Tuning a nanobody against a YlxR family protein

The target is a YlxR family protein from a Chloroflexota bacterium.

Target sequence: MVLGGARGGPPRKHPVRSCVACRTARDKRELVRIVRTPDRRVVIDPTGRVAGRGAYLCADGSCWKVALQKGTITRALSTQLPPELVEHLNAGPVAREQGLGD

Starting nanobody, numbered sequentially along the chain: EVQLQASGGGFVQPGGSLRLSCAASGSIANLGSVGWFRQAPGKEREFVSAIITVGEPESYYADSVKGRFTISRDNSKNTVYLQMNSLRAEDTATYYCAPAFIAGGRFRAFYWGQGTQVTVSS

Modelled complex:
């Protein structure tokens, strides 16, 4: 998908990416990036700027089990996932905390 | 699974310093980032600081601690440190470290483990 073909309008407020599990396009801030780094670690990319090949998932955790079950992350990154990441994706994120970065 | 253990809390006078440690049972580079969060009695948990543990290190601080606290990491020891200087009574809290990630422009934790108590009192 080529997103940079047209110029001239006001810039978009936030970039849009698609979740590899549900294929829904979302504001990048509503997604979390999983990255395979050049030294072959596979981690949740905390900033979206870690070097490597990336795949996006819905940040609310709703698609994480499906992504594991269907192997969409392993396919997108051409690698197996480490057990730590599989455990975190199966458990889902902790409920939102008040006061965190607000 | 990787376990994170916070330690190094204690009693200190205002203006004093403490160094907290967050020791991991496995490689912290596999976590992406590690964050410090704190909870004072009767208040909600809040973000304190985070450091990127994969690739280039990058550090983040809540406005309330910026300039006084320094986060660092040693990937070879699988440990993250929080150096807390110029401590104030308002820094009194239980401090937790956790694997973290950014969603909606804010750091969130995957889970909460045992914390370490920091008490700043004259």
């Amino acid at each position: 998908m080529v997103l940079g073909g047209a110029r001239g309008g006001p810039p978009r407020k936030h970039p849009v990416r698609s979740c590899v599990a549900c294929r829904t396009a979302r504001d990048k801030r509503e997604l979390v990036r999983i990255v395979r780094t050049p030294d072959r670690r596979v981690v949740i990319d905390p900033t979206g700027r870690v070097a490597g090949r990336g795949a996006y998932l819905c940040a609310d955790g709703s698609c994480w089990k499906v992504a594991l079950q269907k192997g969409t992350i392993t396919r997108a990154l051409s690698t197996q996932l480490p057990p730590e990441l599989v455990e975190h994706l199966n458990a889902g994120p902790v409920a939102r905390e008040q006061g965190l970065g607000d | 699974e990787v376990q994170l253990q916070a330690s190094g809390g204690g009693f200190v006078q205002p203006g004093g310093s403490l160094r907290l440690s967050c020791a991991a049972s496995g490689s912290i580079a596999n976590l992406g980032s590690v964050g410090w969060f704190r909870q004072a009695p009767g208040k909600e948990r809040e973000f304190v600081s985070a450091i990127i543990t994969v690739g280039e290190p990058e550090s983040y601080y809540a406005d309330s601690v910026k300039g006084r606290f320094t986060i660092s990491r040693d990937n070879s020891k699988n440990t993250v440190y929080l150096q807390m200087n110029s401590l104030r009574a308002e820094d009194t809290a239980t401090y937790y470290c956790a694997p973290a990630f950014i969603a909606g422009g804010r750091f969130r934790a995957f889970y909460w483990g045992q914390g370490t108590q920091v008490t700043v009192s004259s």

All structures and effects described here come from computation, and none has been measured in the lab.

1. Problem: What does I102->R, in the binder's CDR3, do to the starting design? Solution: Computed binding goes up sharply, and the variant becomes the parent sequence. I102 rests against the target's loop residues P46 and T47, whereas R102 only grazes the target's L31, V32 and P46. Elsewhere, binder A29 gains a backbone hydrogen bond to target R41, while binder N30 loses its bond to target E84. These contacts do not explain so large a gain.

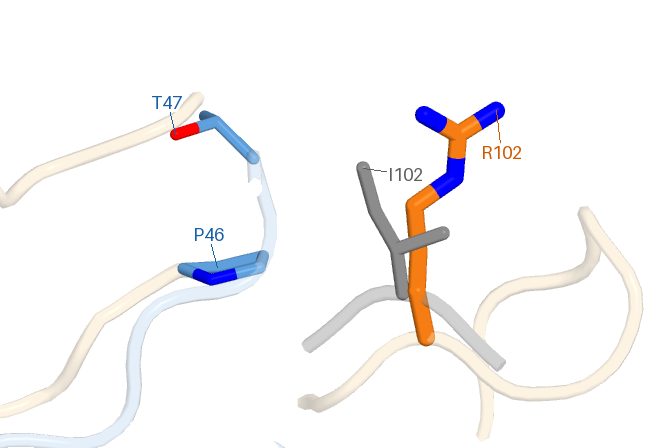
I102->R beside target P46 and T47, with the old side chain in gray, the new one in orange and target residues in blue. The close-ups each come from a single predicted structure, whose polar contacts are dashed; the discussion ignores those that don't recur across predictions.

2. Problem: How does V54->R in CDR2 fare? Solution: It ranks far lower, so the parent sequence stays. V54 nestles against the target's V43 and V50, and with arginine there the complex cannot be placed reliably. A long, charged side chain probably suits this small hydrophobic patch poorly.

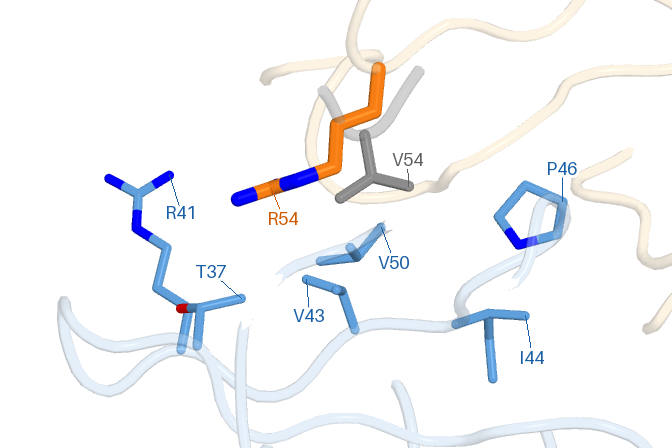
V54->R with target R41, V43, P46 and V50.

3. Problem: What follows from R108->G in CDR3? Solution: The variant underperforms in silico and is set aside. R108 lies against target P93 and hydrogen-bonds to the backbone of target V94, while glycine keeps no lasting contact. The bond from binder A29 to target R41 also goes. Losing the side chain may leave CDR3 less well anchored.

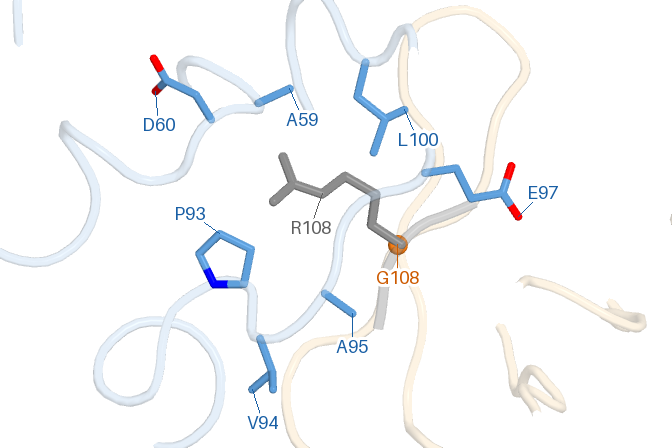
R108->G near target P93, V94 and A95.

4. Problem: What happens when CDR3 takes both R108->Y and F110->H? Solution: The modelled interface deteriorates badly, and neither mutation is kept. Y108 touches target V94 but lacks arginine's hydrogen bond. H110 gives up phenylalanine's contacts with target I44 and W64, sitting instead by H88, A91 and P93 and bonding to the G92 backbone. The pose shifts, and binder F101 loses target V32. Reduced hydrophobic contact may matter, though either mutation could be responsible.

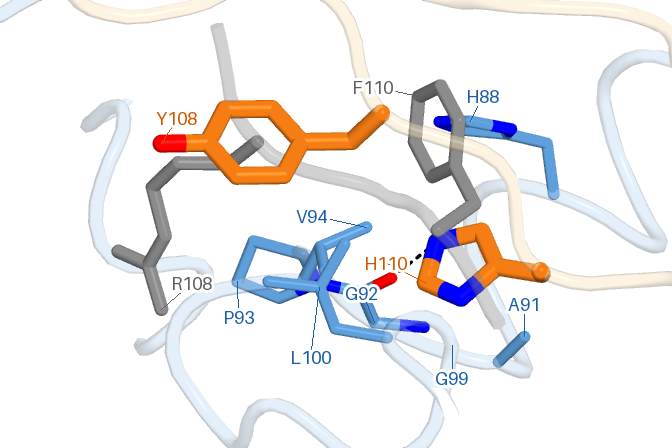
R108->Y and F110->H with target H88, G92, P93 and V94.

5. Problem: Where does S33->I in CDR1 leave the design? Solution: It is predicted to diminish binding greatly, and serine stays. S33 just brushes target P46, and isoleucine makes fuller contact with it. That looks like a good nonpolar match, so the contacts do not account for the drop.

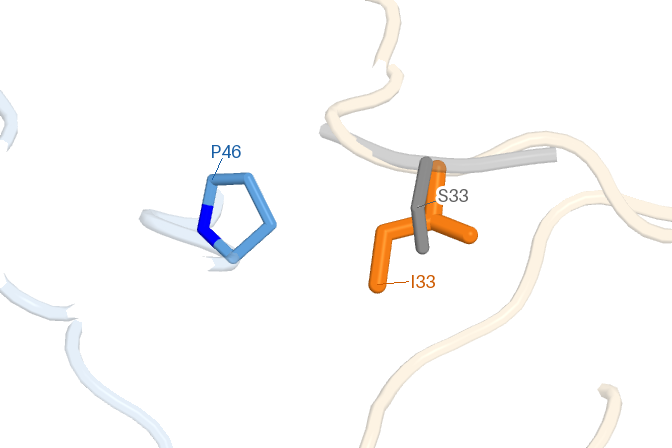
S33->I next to target P46.

6. Problem: How do I52->S in CDR2 and Y111->R in CDR3 perform together? Solution: The variant ranks higher and becomes the parent sequence. The smaller S52 keeps target P46 but lets go of T47, and binder V54 now reaches P46 too. Y111 leans on target H88, whereas R111 hydrogen-bonds to it. Arginine may suit this helix, which also carries the acidic E84 and E87, but this variant cannot apportion the credit.

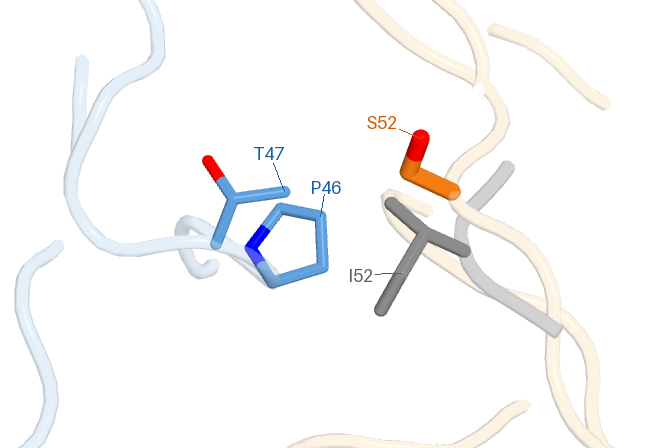
I52->S beside target P46 and T47.

7. Problem: What is the effect of S27->T in CDR1 with F110->W in CDR3? Solution: The pair outperforms the parent sequence in silico, and both mutations are carried forward. Like serine, T27 skims target R41, and it also brushes E84. W110 keeps target H88 but trades I44, W64 and G92 for E87. As the pose shifts, binder V2 gains a backbone hydrogen bond to target E87, and binder N30 regains its bond to target E84. A closer fit along this helix plausibly explains the gain.

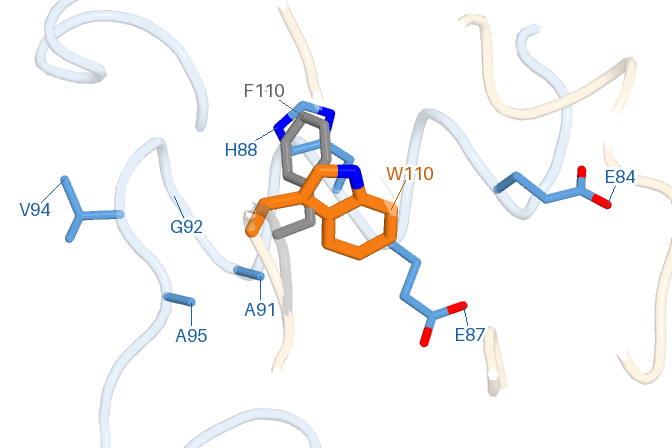
F110->W with target E84, E87 and H88.

8. Problem: What do R102->V and R111->P, both in CDR3, bring? Solution: Computed binding goes down steeply, and the parent sequence stands. In the parent, R102 rests on target P46 and R111 now forms a salt bridge with target E87. V102 hardly reaches P46, and P111 merely grazes target H88. The pose moves, and binder V2 and L31 lose target E87 and E84, respectively. Proline cannot replace the charge pair and restricts the backbone, though valine may share the blame.

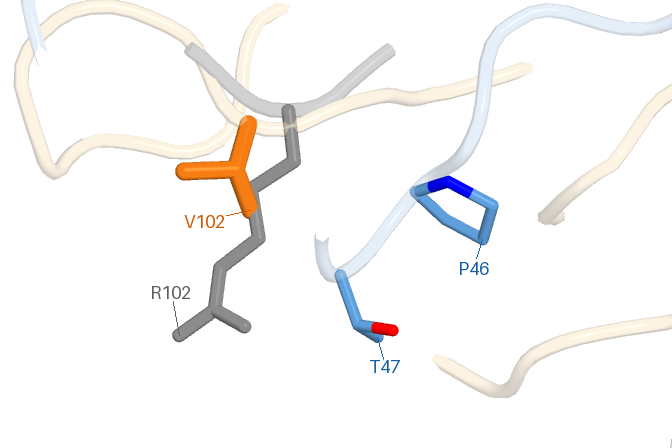
R102->V near target P46 and T47.

9. Problem: How does the design respond to S33->R in CDR1? Solution: It ranks much lower, and the mutation is dropped. S33 now sits against target P46, while the arginine variant yields no dependable binding arrangement. Together with the isoleucine result, this suggests that the position favors a small side chain.

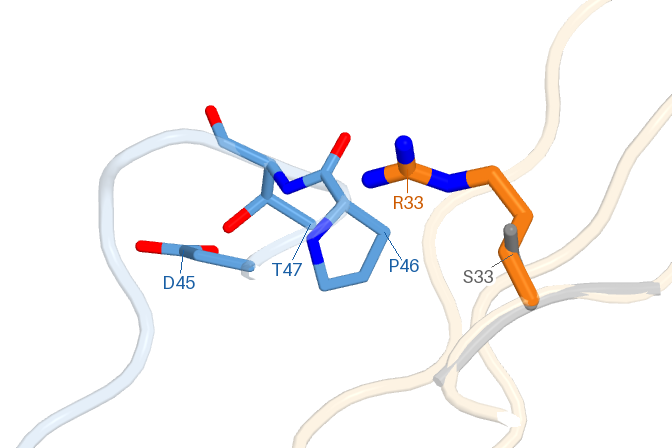
S33->R, laid onto the earlier design's pose, with target D45, P46 and T47.

10. Problem: What comes of R111->Y, which restores the starting residue in CDR3? Solution: The modelled interface deteriorates greatly, so arginine stays. Tyrosine touches the target's H88, R96 and Q98, but the salt bridge to E87 is gone, and binder V2 loses its hold on target E84 and E87. This single mutation isolates the value of R111 in the current parent sequence, most likely as a positive charge facing the acidic helix.

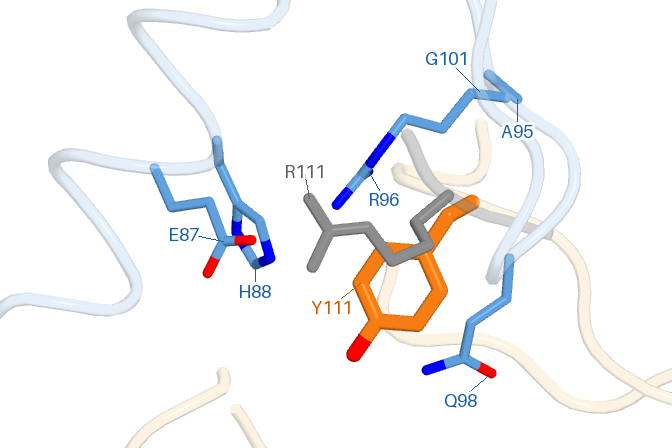
R111->Y among target E87, H88, R96 and Q98.

11. Problem: What does F101->L in CDR3 change? Solution: The variant underperforms by a wide margin in silico and is discarded. F101 sits among the target's V32, I44, W64, H88 and P93, and leucine keeps all but W64. Binder V2 also loses target E87, and binder R45 its salt bridge to target E97. The largely hydrophobic pocket seems to need the size and flat face of an aromatic ring.

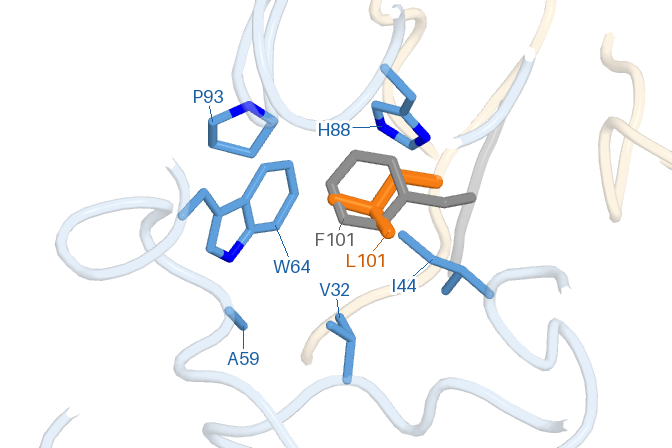
F101->L with target V32, I44, W64, H88 and P93.

12. Problem: How does N30->L in CDR1 combine with F101->R in CDR3? Solution: Computed binding falls a long way, and neither mutation is retained. No trustworthy pose emerges, but the parent shows what is at stake. N30 hydrogen-bonds to target R41 and E84, which a leucine side chain cannot do, and arginine brings a charge to the nonpolar pocket that F101 fills. Either could be enough.

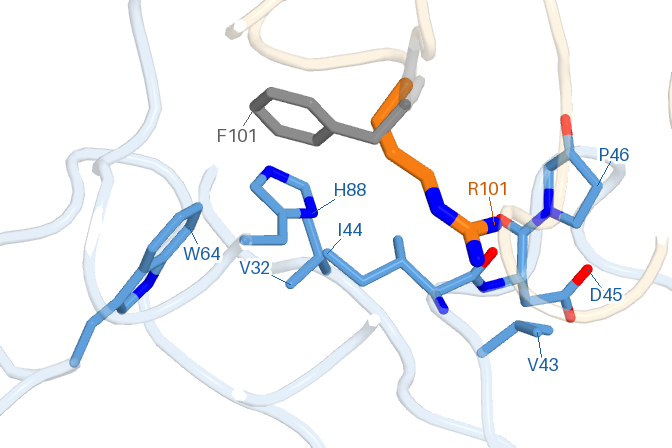
F101->R, laid onto the earlier design's pose, with target V32, I44, W64 and H88.

13. Problem: What results from R102->I with R108->S in CDR3? Solution: The pair is predicted to diminish binding strongly, leaving the parent sequence unchanged. I102 touches target P46 just as arginine does, and S108, like R108 in this pose, only skims the target loop around P93. Farther off, binder V2 and L31 lose target E87 and E84, respectively. The drop agrees with the earlier preference for arginine at both positions, which local contacts do little to explain.

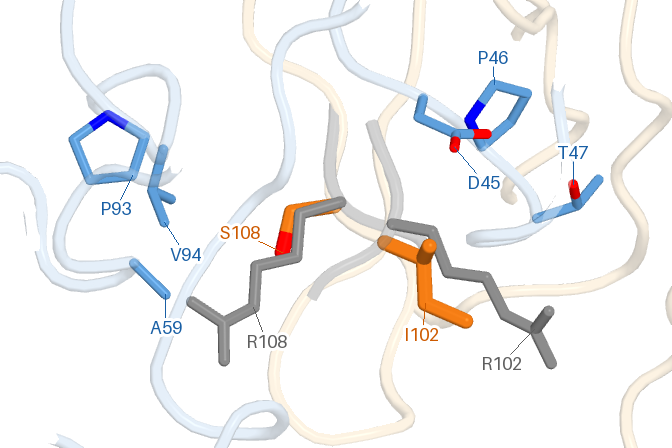
R102->I and R108->S with target P46, T47, P93 and V94.

14. Problem: How does CDR1 fare with A29->M and S33->W? Solution: This variant ranks far below the parent sequence and is not adopted. M29 lies against target R41, as alanine does. W33 keeps target P46 and adds a hydrogen bond to its backbone, but binder R102 loses contact with that proline. Crowding would fit the other substitutions at 33, although methionine's part is unknown.

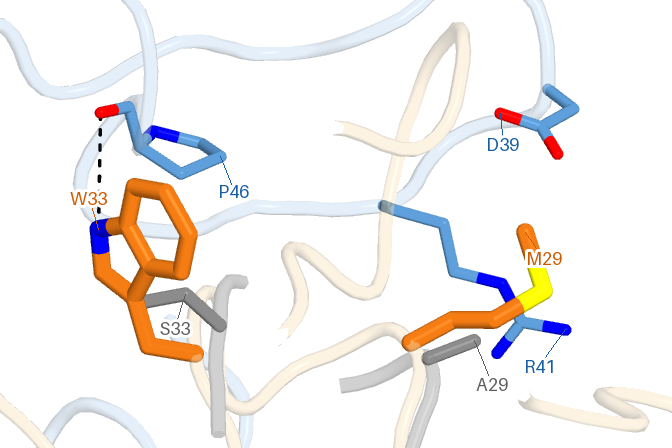
A29->M and S33->W beside target D39, R41 and P46.

15. Problem: What happens with N30->T in CDR1 and W110->F in CDR3? Solution: Computed binding goes down heavily, and both mutations are left behind. T30 lacks asparagine's hydrogen bonds to target R41 and E84, making only glancing contact with V43 and E84. F110 returns to target I44 and W64 and leaves E87, which binder V2 also loses as the pose shifts. A weaker hold on the acidic helix is a likely cause, and both mutations may contribute.

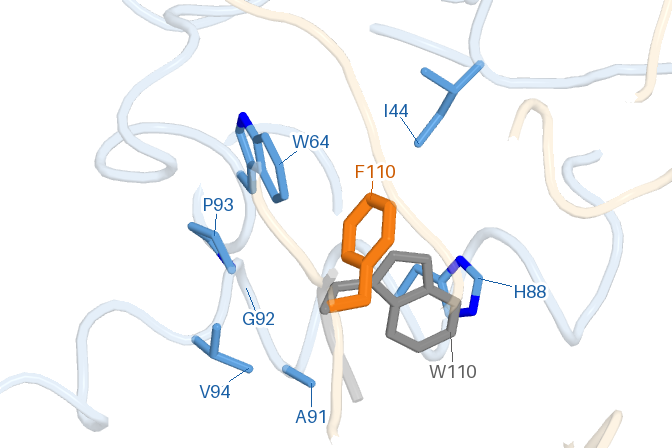
W110->F with target I44, W64 and H88.

16. Problem: What do L31->I in CDR1 and R108->M in CDR3 do together? Solution: The variant underperforms in silico, so the parent sequence remains. L31 rests against target E84, whereas I31 only brushes target V43. M108 skims target P93 much as arginine does. The lost E84 contact or the missing positive charge could explain the decline.

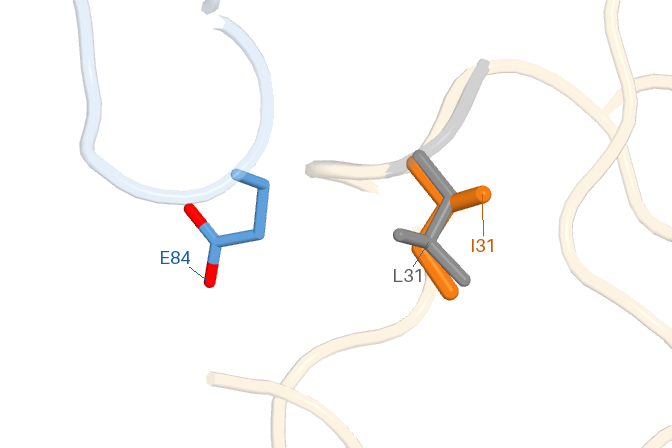
L31->I near target E84.

The best design is variant 7, which carries S27->T, I52->S, I102->R, F110->W and Y111->R. It ranks far higher than the starting nanobody, and its interface is predicted with confidence.

Final sequence: EVQLQASGGGFVQPGGSLRLSCAASGTIANLGSVGWFRQAPGKEREFVSAISTVGEPESYYADSVKGRFTISRDNSKNTVYLQMNSLRAEDTATYYCAPAFRAGGRFRAWRWGQGTQVTVSS

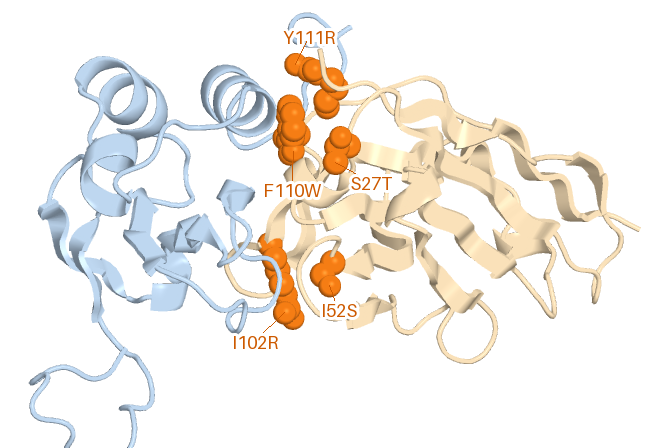
The whole final complex, with the target in pale blue, the binder in pale orange and side chains that differ from the start as orange spheres.

For this target, the predictions favor an aromatic ring at binder position 101, filling the pocket formed by target V32, I44, W64, H88 and P93. They also favor a close fit along the target's acidic helix. Binder R111 supplies a positive charge for E87, supported by V2 and W110, while binder N30 hydrogen-bonds to target E84 and R41, with L31 alongside. The evidence for N30, L31 and W110 comes only from paired mutations.

Around target P46, the models prefer a small serine at binder position 33, nonpolar valine over arginine at 54, and arginine at 102, although the reason for that last preference is unclear. Arginine is also the best residue tried at binder position 108. The changes to avoid are added bulk at 33, a long charged side chain at 54, loss of the ring at 101, and removal of the arginine at 102, 108 or 111.